Client: The target is an SMI1/KNR4 family protein from Enterobacteriaceae.

Target sequence: MDKLDLINAFKKLNIPENTYSIDEVNNETLCLIMENGKWIVFYSEKGGRTDPEYFDDEESACKAFLYEVQDMLNHL

Starting nanobody, numbered sequentially along the chain: QLQLVESGGGLVQAGGSMRLSCAASRNTHIRVMGWHRQAPGKQRELVAKIVAGSPFYADSVKGRFTISRDNTKNTVYLQMNSLKVEDTAVYYCAAYSGFTREYYWGQGTQVTVSS

Backbone model:
Amino acid sequence: MDKLDLINAFKKLNIPENTYSIDEVNNETLCLIMENGKWIVFYSEKGGRTDPEYFDDEESACKAFLYEVQDMLNHL
Amino acid sequence: QLQLVESGGGLVQAGGSMRLSCAASRNTHIRVMGWHRQAPGKQRELVAKIVAGSPFYADSVKGRFTISRDNTKNTVYLQMNSLKVEDTAVYYCAAYSGFTREYYWGQGTQVTVSS
């Protein structure tokens, strides 16, 4: 799974675009970025990064990001 | 630990409006906040939730209720308009933490809609 596959999965699942950010950091979204040779998944809140996870490759990061976005949406 | 404190609630006539508020303690890691309700003798049901700024509603309240969250995400509001007798219930604030993967609940506030 690369970023294009991830975006296509979000469209198929009707994931609201304002819940996540790819290659950018918008406050109050789950974020996927690459920084200093590492892929990073985190939630942006109050001007900071919370619960960061680091990955060596795009596939692992994209799979984790898909899971985290769905987890956030499928509770309550 | 994370605490949720509801305010608002009380008695209102059918067709009226009421606003509920829920403040979370100054804990971070809360990605989802919302409201459930439980009428006497019925199961607790989702009313509305807000996920990263995206609101979601039960079909029974769409167009009448509005959920919002302030910019700090520590407080969530439920604006209830065009209230019906069947909206009578105890309303519970709820939160889900993406960090602990746990649900947190307030103690509830009674909303009574009289005809």

Consultant: Every verdict on binding here is computed from predicted structures, so neither the outcomes nor the structures are measured.

Client: The first round gives the binder's CDR1 tyrosine in place of Thr28, lysine in place of His29 and methionine in place of Arg31. What happens?

Consultant: Predicted binding is much weaker. Met31 still lies against target Tyr43 and Met72, but cannot form arginine's salt bridges to Asp51 and Glu68. Lys29 makes its own bridge to target Asp51, and position 28 stays peripheral. The lost charge at 31 is a plausible cause, though these mutations cannot be separated.

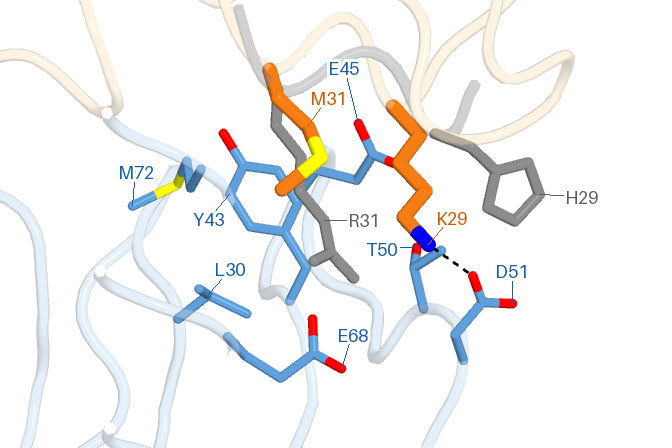
Methionine in place of Arg31 and lysine in place of His29 near target Asp51 and Glu68, with old side chains gray, new ones orange and target residues blue. Only one of the repeated predictions is pictured each time, with dashes for its possible hydrogen bonds; only those that persist from model to model count as bonds in the text.

Client: What about alanine in place of Arg31, threonine in place of Ser54 and histidine in place of Tyr96?

Consultant: That is a far poorer predicted binder than the start, with no reliable placement on the target. Alanine cannot supply Arg31's salt bridges, and histidine may not reproduce Tyr96's hydrogen bonds to target Asp71 and His75. The starting design stays.

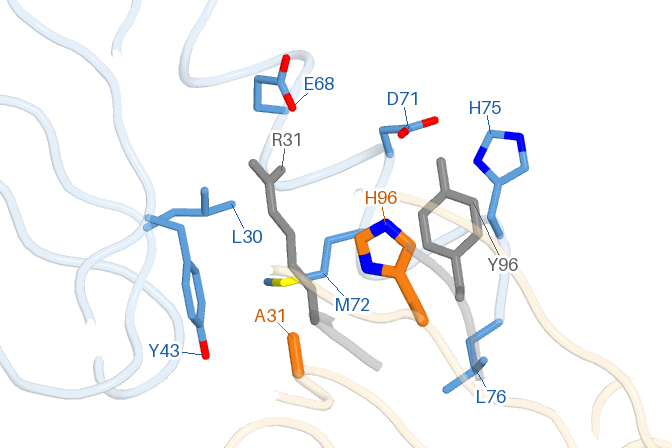
Alanine in place of Arg31 and histidine in place of Tyr96, with target Glu68, Asp71 and His75.

Client: And serine in place of Tyr103, in CDR3?

Consultant: Computed binding goes up sharply, making this the running best. Tyrosine packs against and hydrogen-bonds to target His75 and Leu76, while serine hardly reaches them. Elsewhere, binder Arg69 and Lys73 gain salt bridges to target Glu28. Removing bulk beside the end of the target chain may let the whole nanobody settle better.

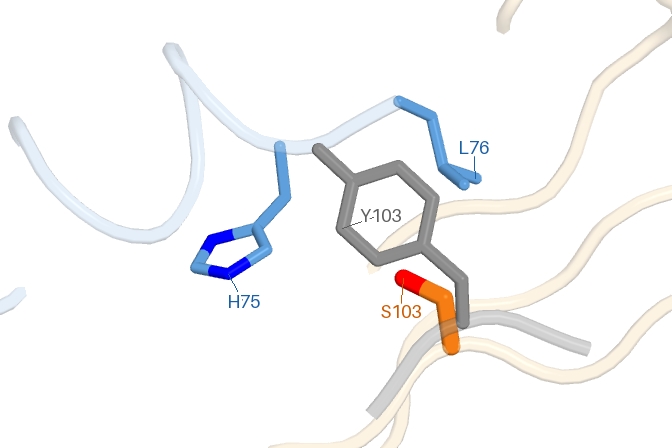
Serine in place of Tyr103, beside target His75 and Leu76.

Client: With Ser103 kept, what does threonine in place of Lys49 do?

Consultant: Predicted affinity decreases steeply, and the model finds no convincing arrangement for the pair. Lys49, in CDR2, hydrogen-bonds to the target backbone at Leu73 and His75 and rests against Leu76. A long, positive side chain suits the exposed carbonyls at a helix end, and threonine is probably too short to substitute.

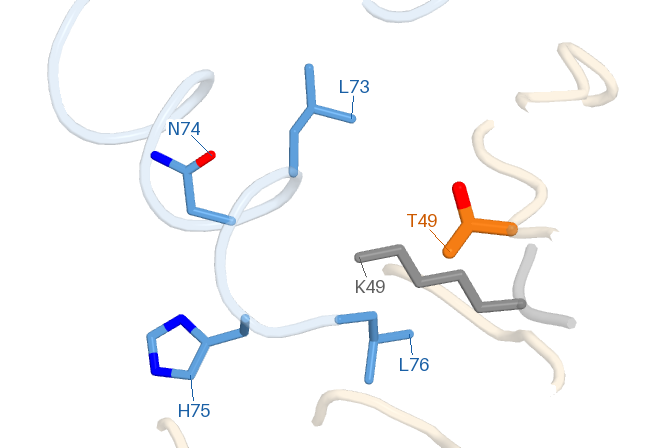
Threonine in place of Lys49, with target Leu73 through Leu76.

Client: How about tyrosine in place of Val51, glutamine in place of Ala94 and lysine in place of Arg101?

Consultant: The design is much less likely to bind, by the model. Tyr51 keeps valine's contacts with target Met72 and Leu73 and adds Thr19 and Tyr43, while Gln94 still meets target Leu76. Lys101 pairs with target Asp51 instead of Glu68 and Asp71, and binder His29 loses its hold on target Thr50 and Asp51. The added bulk may be shifting the interface.

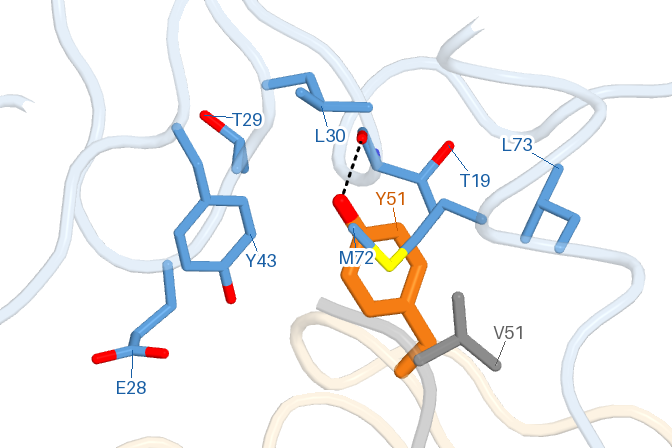
Tyrosine in place of Val51, among target Thr19, Tyr43, Met72 and Leu73.

Client: Suppose the binder gets alanine in place of Ser54, arginine in place of Phe99 and lysine in place of Arg101.

Consultant: Predicted binding is stronger, and all three mutations join the running best. Position 54 trades a hydrogen bond to target Asn18 for nonpolar contact with Pro16. Position 99 loses its backbone hydrogen bond to target Asp51, and Lys101 this time keeps the bridges to target Glu68 and Asp71. Extra positive charge near an acidic surface could help, but no single mutation can take the credit.

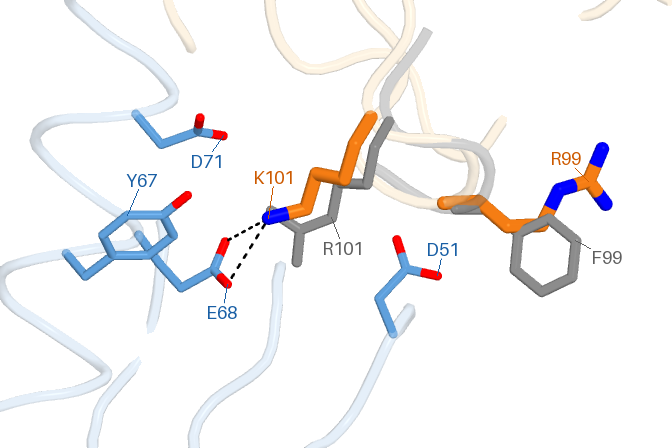
Lysine in place of Arg101 and arginine in place of Phe99, near target Asp51, Glu68 and Asp71.

Client: What if only position 101 reverts, with arginine in place of Lys101?

Consultant: Computed binding is essentially unchanged, so the running best keeps lysine. Both side chains form salt bridges with Glu68 and Asp71 on the target helix, suggesting that the charge matters more than which residue carries it.

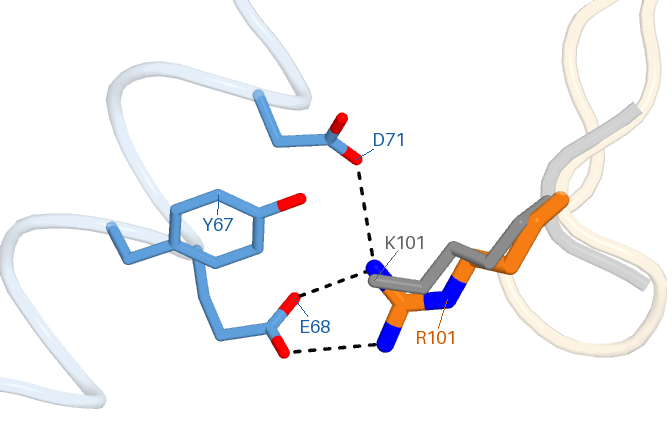
Arginine in place of Lys101, facing target Glu68 and Asp71.

Client: How does phenylalanine in place of Arg31 fare?

Consultant: Predicted affinity decreases greatly. The ring preserves packing with target Tyr43 and Met72, but the bridges to Asp51 and Glu68 vanish, along with some nearby CDR1 and CDR2 contacts. This lone mutation suggests that hydrophobic contact is not enough here: arginine supplies both a nonpolar stem and a charged tip.

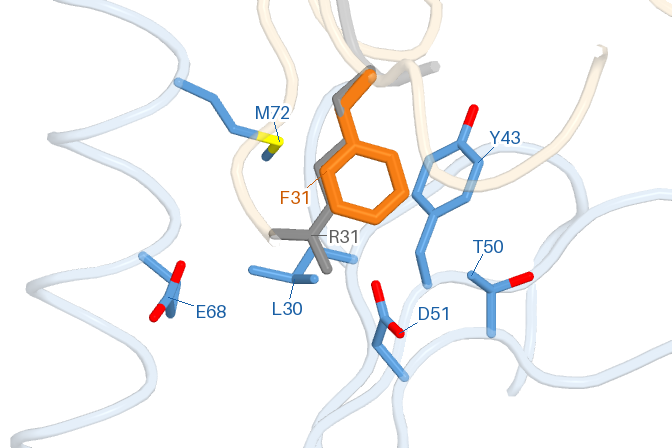
Phenylalanine in place of Arg31, amid target Tyr43, Asp51, Glu68 and Met72.

Client: Take threonine in place of the binder's Asn27, tyrosine in place of Gly53 and alanine in place of Gly98.

Consultant: This is a poorer predicted binder. Thr27 still meets target Lys46, Ala98 stays marginal, and Tyr53 gains contact with target Glu28. However, binder Arg31 loses its bridge to target Glu68, and binder Ala52 leaves target Thr19 and Tyr43. Those indirect losses may outweigh the gain.

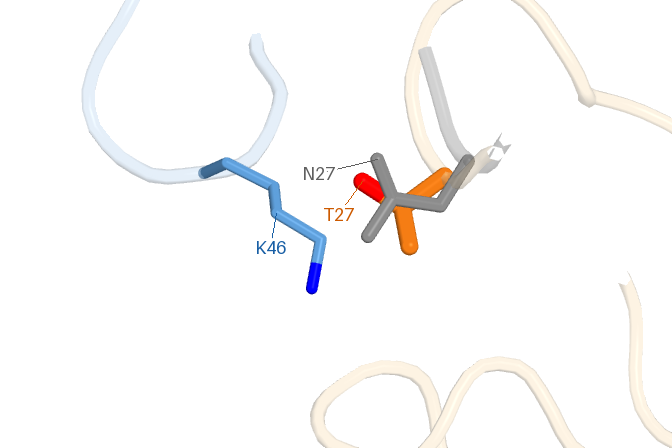
Threonine in place of binder Asn27, beside target Lys46.

Client: What comes of methionine in place of Ile30, tyrosine in place of Ala95 and arginine in place of Lys101?

Consultant: Computed binding goes down. Positions 30 and 95 only graze the target before and after, and 101 keeps its bridges. In CDR1, Asn27 parts from target Lys46 and His29 loses its hydrogen bond to target Asp51. Since the mutation at 101 is neutral alone, the other two probably disturb how the loops sit.

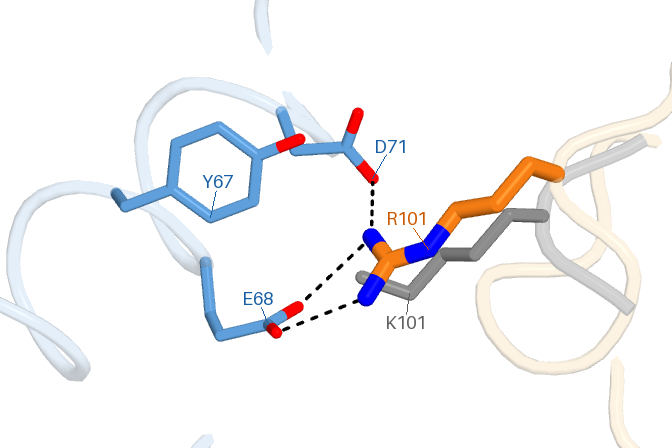
Arginine in place of Lys101, with target Tyr67, Glu68 and Asp71.

Client: And a round with glycine in place of His29, serine in place of Ala54 and arginine in place of Lys101?

Consultant: Predicted binding is weaker. Gly29 retains the backbone hydrogen bond to target Glu45, but gives up histidine's contact with Thr50 and hydrogen bond to Asp51. Ser54 regains its bond to target Asn18, and the bridges at 101 persist. The missing histidine is a likely cause, though it is not isolated.

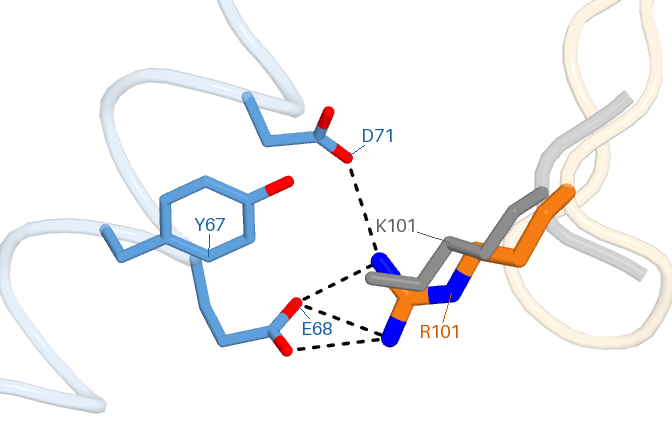
Arginine in place of Lys101, next to target Glu68 and Asp71.

Client: What does tryptophan in place of Ser103 give?

Consultant: It is less likely to bind, by the model. Unlike serine, tryptophan presses against target His75 and hydrogen-bonds to it, but binder Val32, Lys49 and Ala94 all lose contact with target Leu76. As with tyrosine, a large ring here seems to win local contacts at the expense of the wider fit.

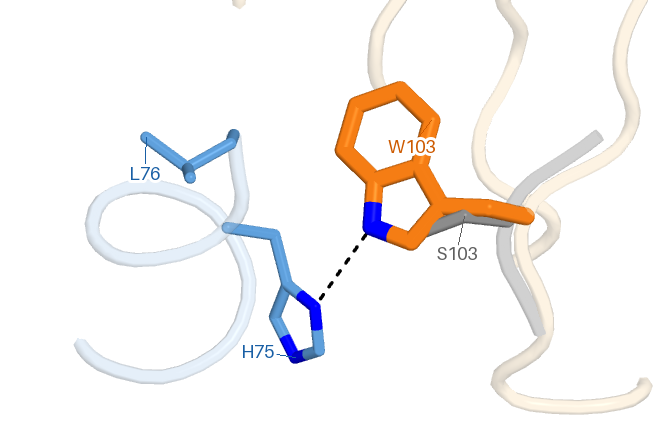
Tryptophan in place of Ser103, beside target His75 and Leu76.

Client: In CDR2, what about leucine in place of Ala52?

Consultant: Computed binding goes down a long way. Leucine keeps alanine's contacts with target Thr19, Tyr43 and Met72 and also reaches Leu30. Yet the salt bridges from binder Arg31 to target Glu68 and from binder Arg69 to target Glu28 break. I infer a tight space, where a larger side chain displaces the binder.

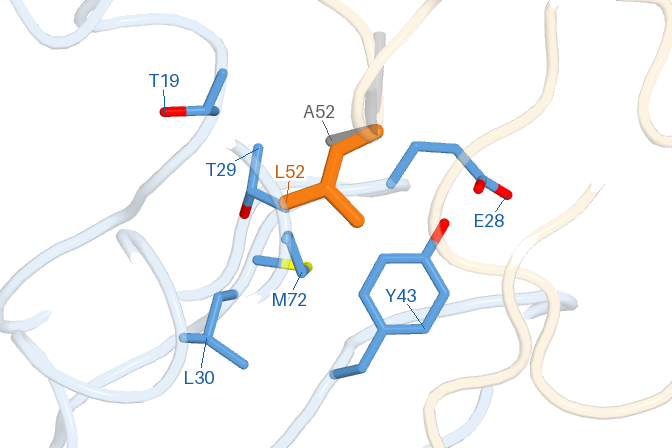
Leucine in place of Ala52, among target Thr19, Leu30, Tyr43 and Met72.

Client: Consider tyrosine in place of Arg31, methionine in place of Tyr96 and glycine in place of Ser103.

Consultant: The result is a much poorer predicted binder. Tyr31 keeps the packing and hydrogen-bonds to target Asp51, but forms neither salt bridge. Met96 lies against the end of the target helix without tyrosine's hydrogen bond to Asp71, and Gly103 makes no lasting contact. This fits a need for charge at 31, although the other mutations may contribute.

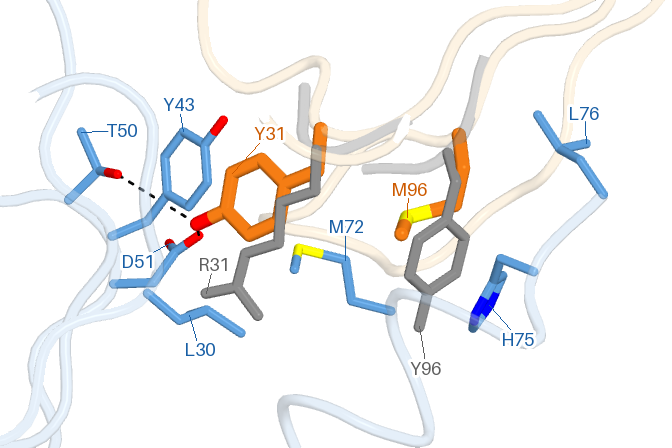
Tyrosine in place of Arg31 and methionine in place of Tyr96, with target Tyr43, Asp51, Met72 and His75.

Client: How does valine in place of Ala52 compare with the running best?

Consultant: Predicted binding is far weaker. Valine touches target Thr19 and Met72 but loses Tyr43. Binder Arg69 again loses target Glu28, and binder Trp105 comes away from target Leu76. Even a small branched side chain appears too large here.

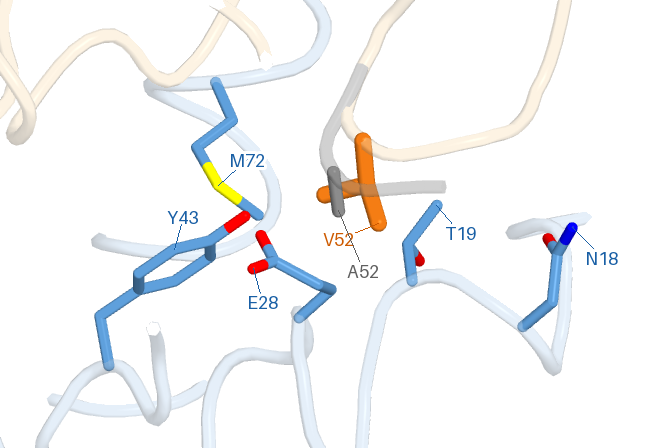
Valine in place of Ala52, near target Thr19, Tyr43 and Met72.

Client: What of arginine in place of Ile30, methionine in place of Lys49 and lysine in place of Val51?

Consultant: Predicted affinity decreases drastically, with no dependable complex from which to read new contacts. Ile30 is peripheral beforehand. Methionine lacks the amino group with which Lys49 holds the target backbone, and Lys51 would put a charge against hydrophobic target Met72 and Leu73. Either could be costly.

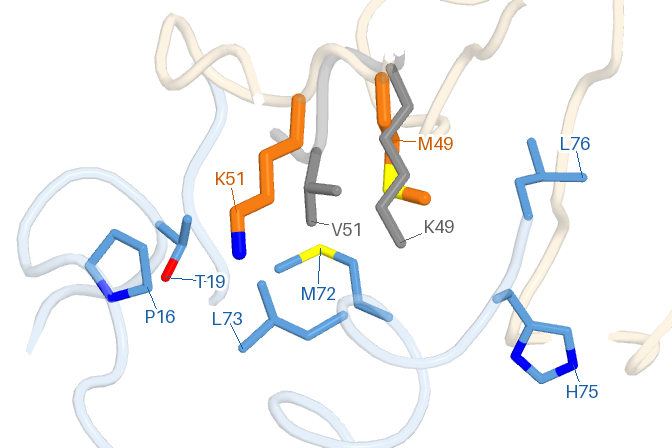
Lysine in place of Val51 and methionine in place of Lys49, laid onto the earlier design's pose beside target Met72, Leu73 and Leu76.

Client: And serine in place of Gly53, leucine in place of Phe56 and arginine in place of Lys101?

Consultant: Predicted affinity increases, and this becomes the running best. Where glycine only brushes target Asn18 and Glu28, Ser53 makes backbone hydrogen bonds with both, and its hydroxyl bonds to the Glu28 backbone. Leu56 largely gives up phenylalanine's contact with target Pro16 and Leu73, while 101 keeps its bridges. The new hydrogen bonds are an appealing explanation, but serine is not tested alone.

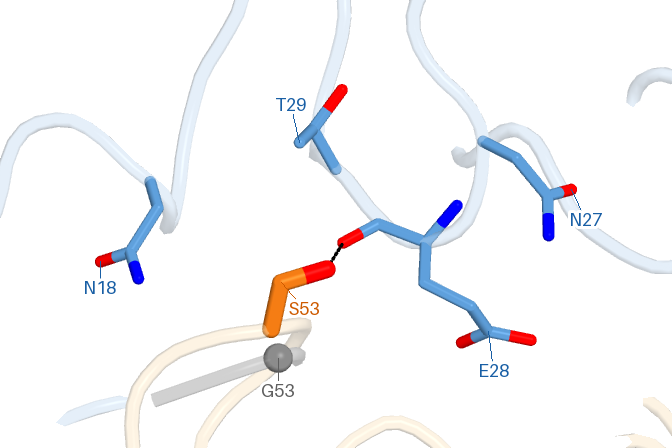
Serine in place of Gly53, with target Asn18 and Glu28.

Client: On that binder, what about arginine in place of Asn27, glycine in place of Ala52 and phenylalanine in place of Ala95?

Consultant: Computed binding goes down markedly. Arg27 exchanges contact with target Lys46 for a bridge to Glu45, and Phe95 remains at the fringe. Gly52 loses alanine's snug contacts, and binder His29 loses its hydrogen bonds to target Glu45 and Asp51. Glycine may underfill its site, though the mutations are confounded.

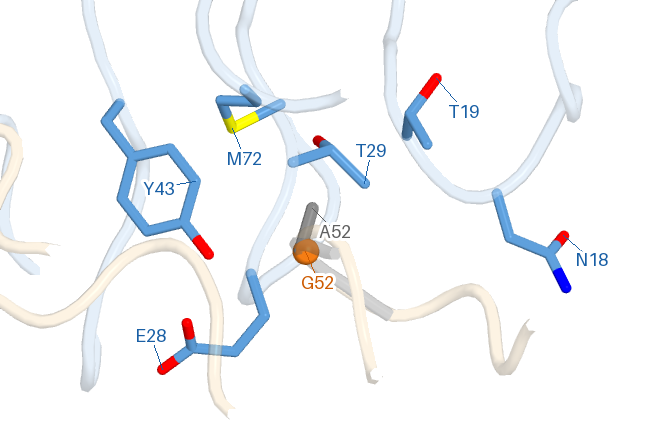
Glycine in place of Ala52, near target Thr19, Tyr43 and Met72.

Client: Which design is best overall?

Consultant: The one with serine in place of Gly53, alanine in place of Ser54, leucine in place of Phe56, arginine in place of Phe99 and serine in place of Tyr103. It is a far better predicted binder than the start, and its interface is modelled with confidence.

Its sequence: QLQLVESGGGLVQAGGSMRLSCAASRNTHIRVMGWHRQAPGKQRELVAKIVASAPLYADSVKGRFTISRDNTKNTVYLQMNSLKVEDTAVYYCAAYSGRTRESYWGQGTQVTVSS

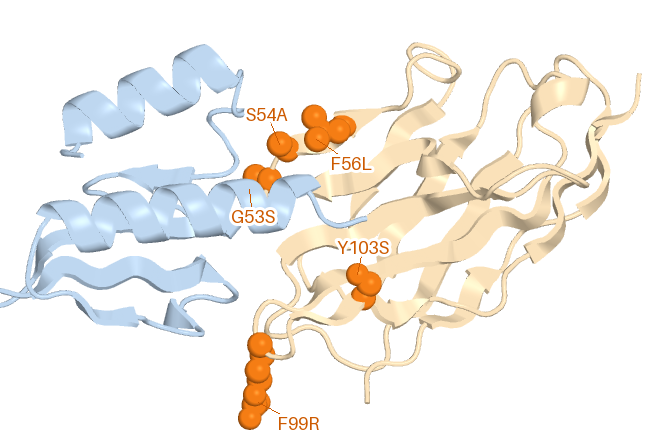
The whole final complex, with the target pale blue, the binder pale orange and side chains that differ from the start as orange spheres.

Client: So what does this target want from a binder?

Consultant: The predictions favor positive charge facing its acidic residues: Arg31 for target Asp51 and Glu68, and arginine or lysine at 101 for target Glu68 and Asp71. They also favor Lys49 against the backbone where the target helix ends. The best design retains His29 and Tyr96 for hydrogen bonds, Lys73 for further salt bridges, and compact, hydrophobic Val32, Val51 and Ala94 around target Met72, Leu73 and Leu76.

Elsewhere they favor small side chains: alanine at 52, serine at 103 and, less certainly, serine at 53. They argue against neutral residues at 31 or 49, branched ones at 52 and large rings at 103. An added contact is of little use in these models if it unsettles the rest of the interface.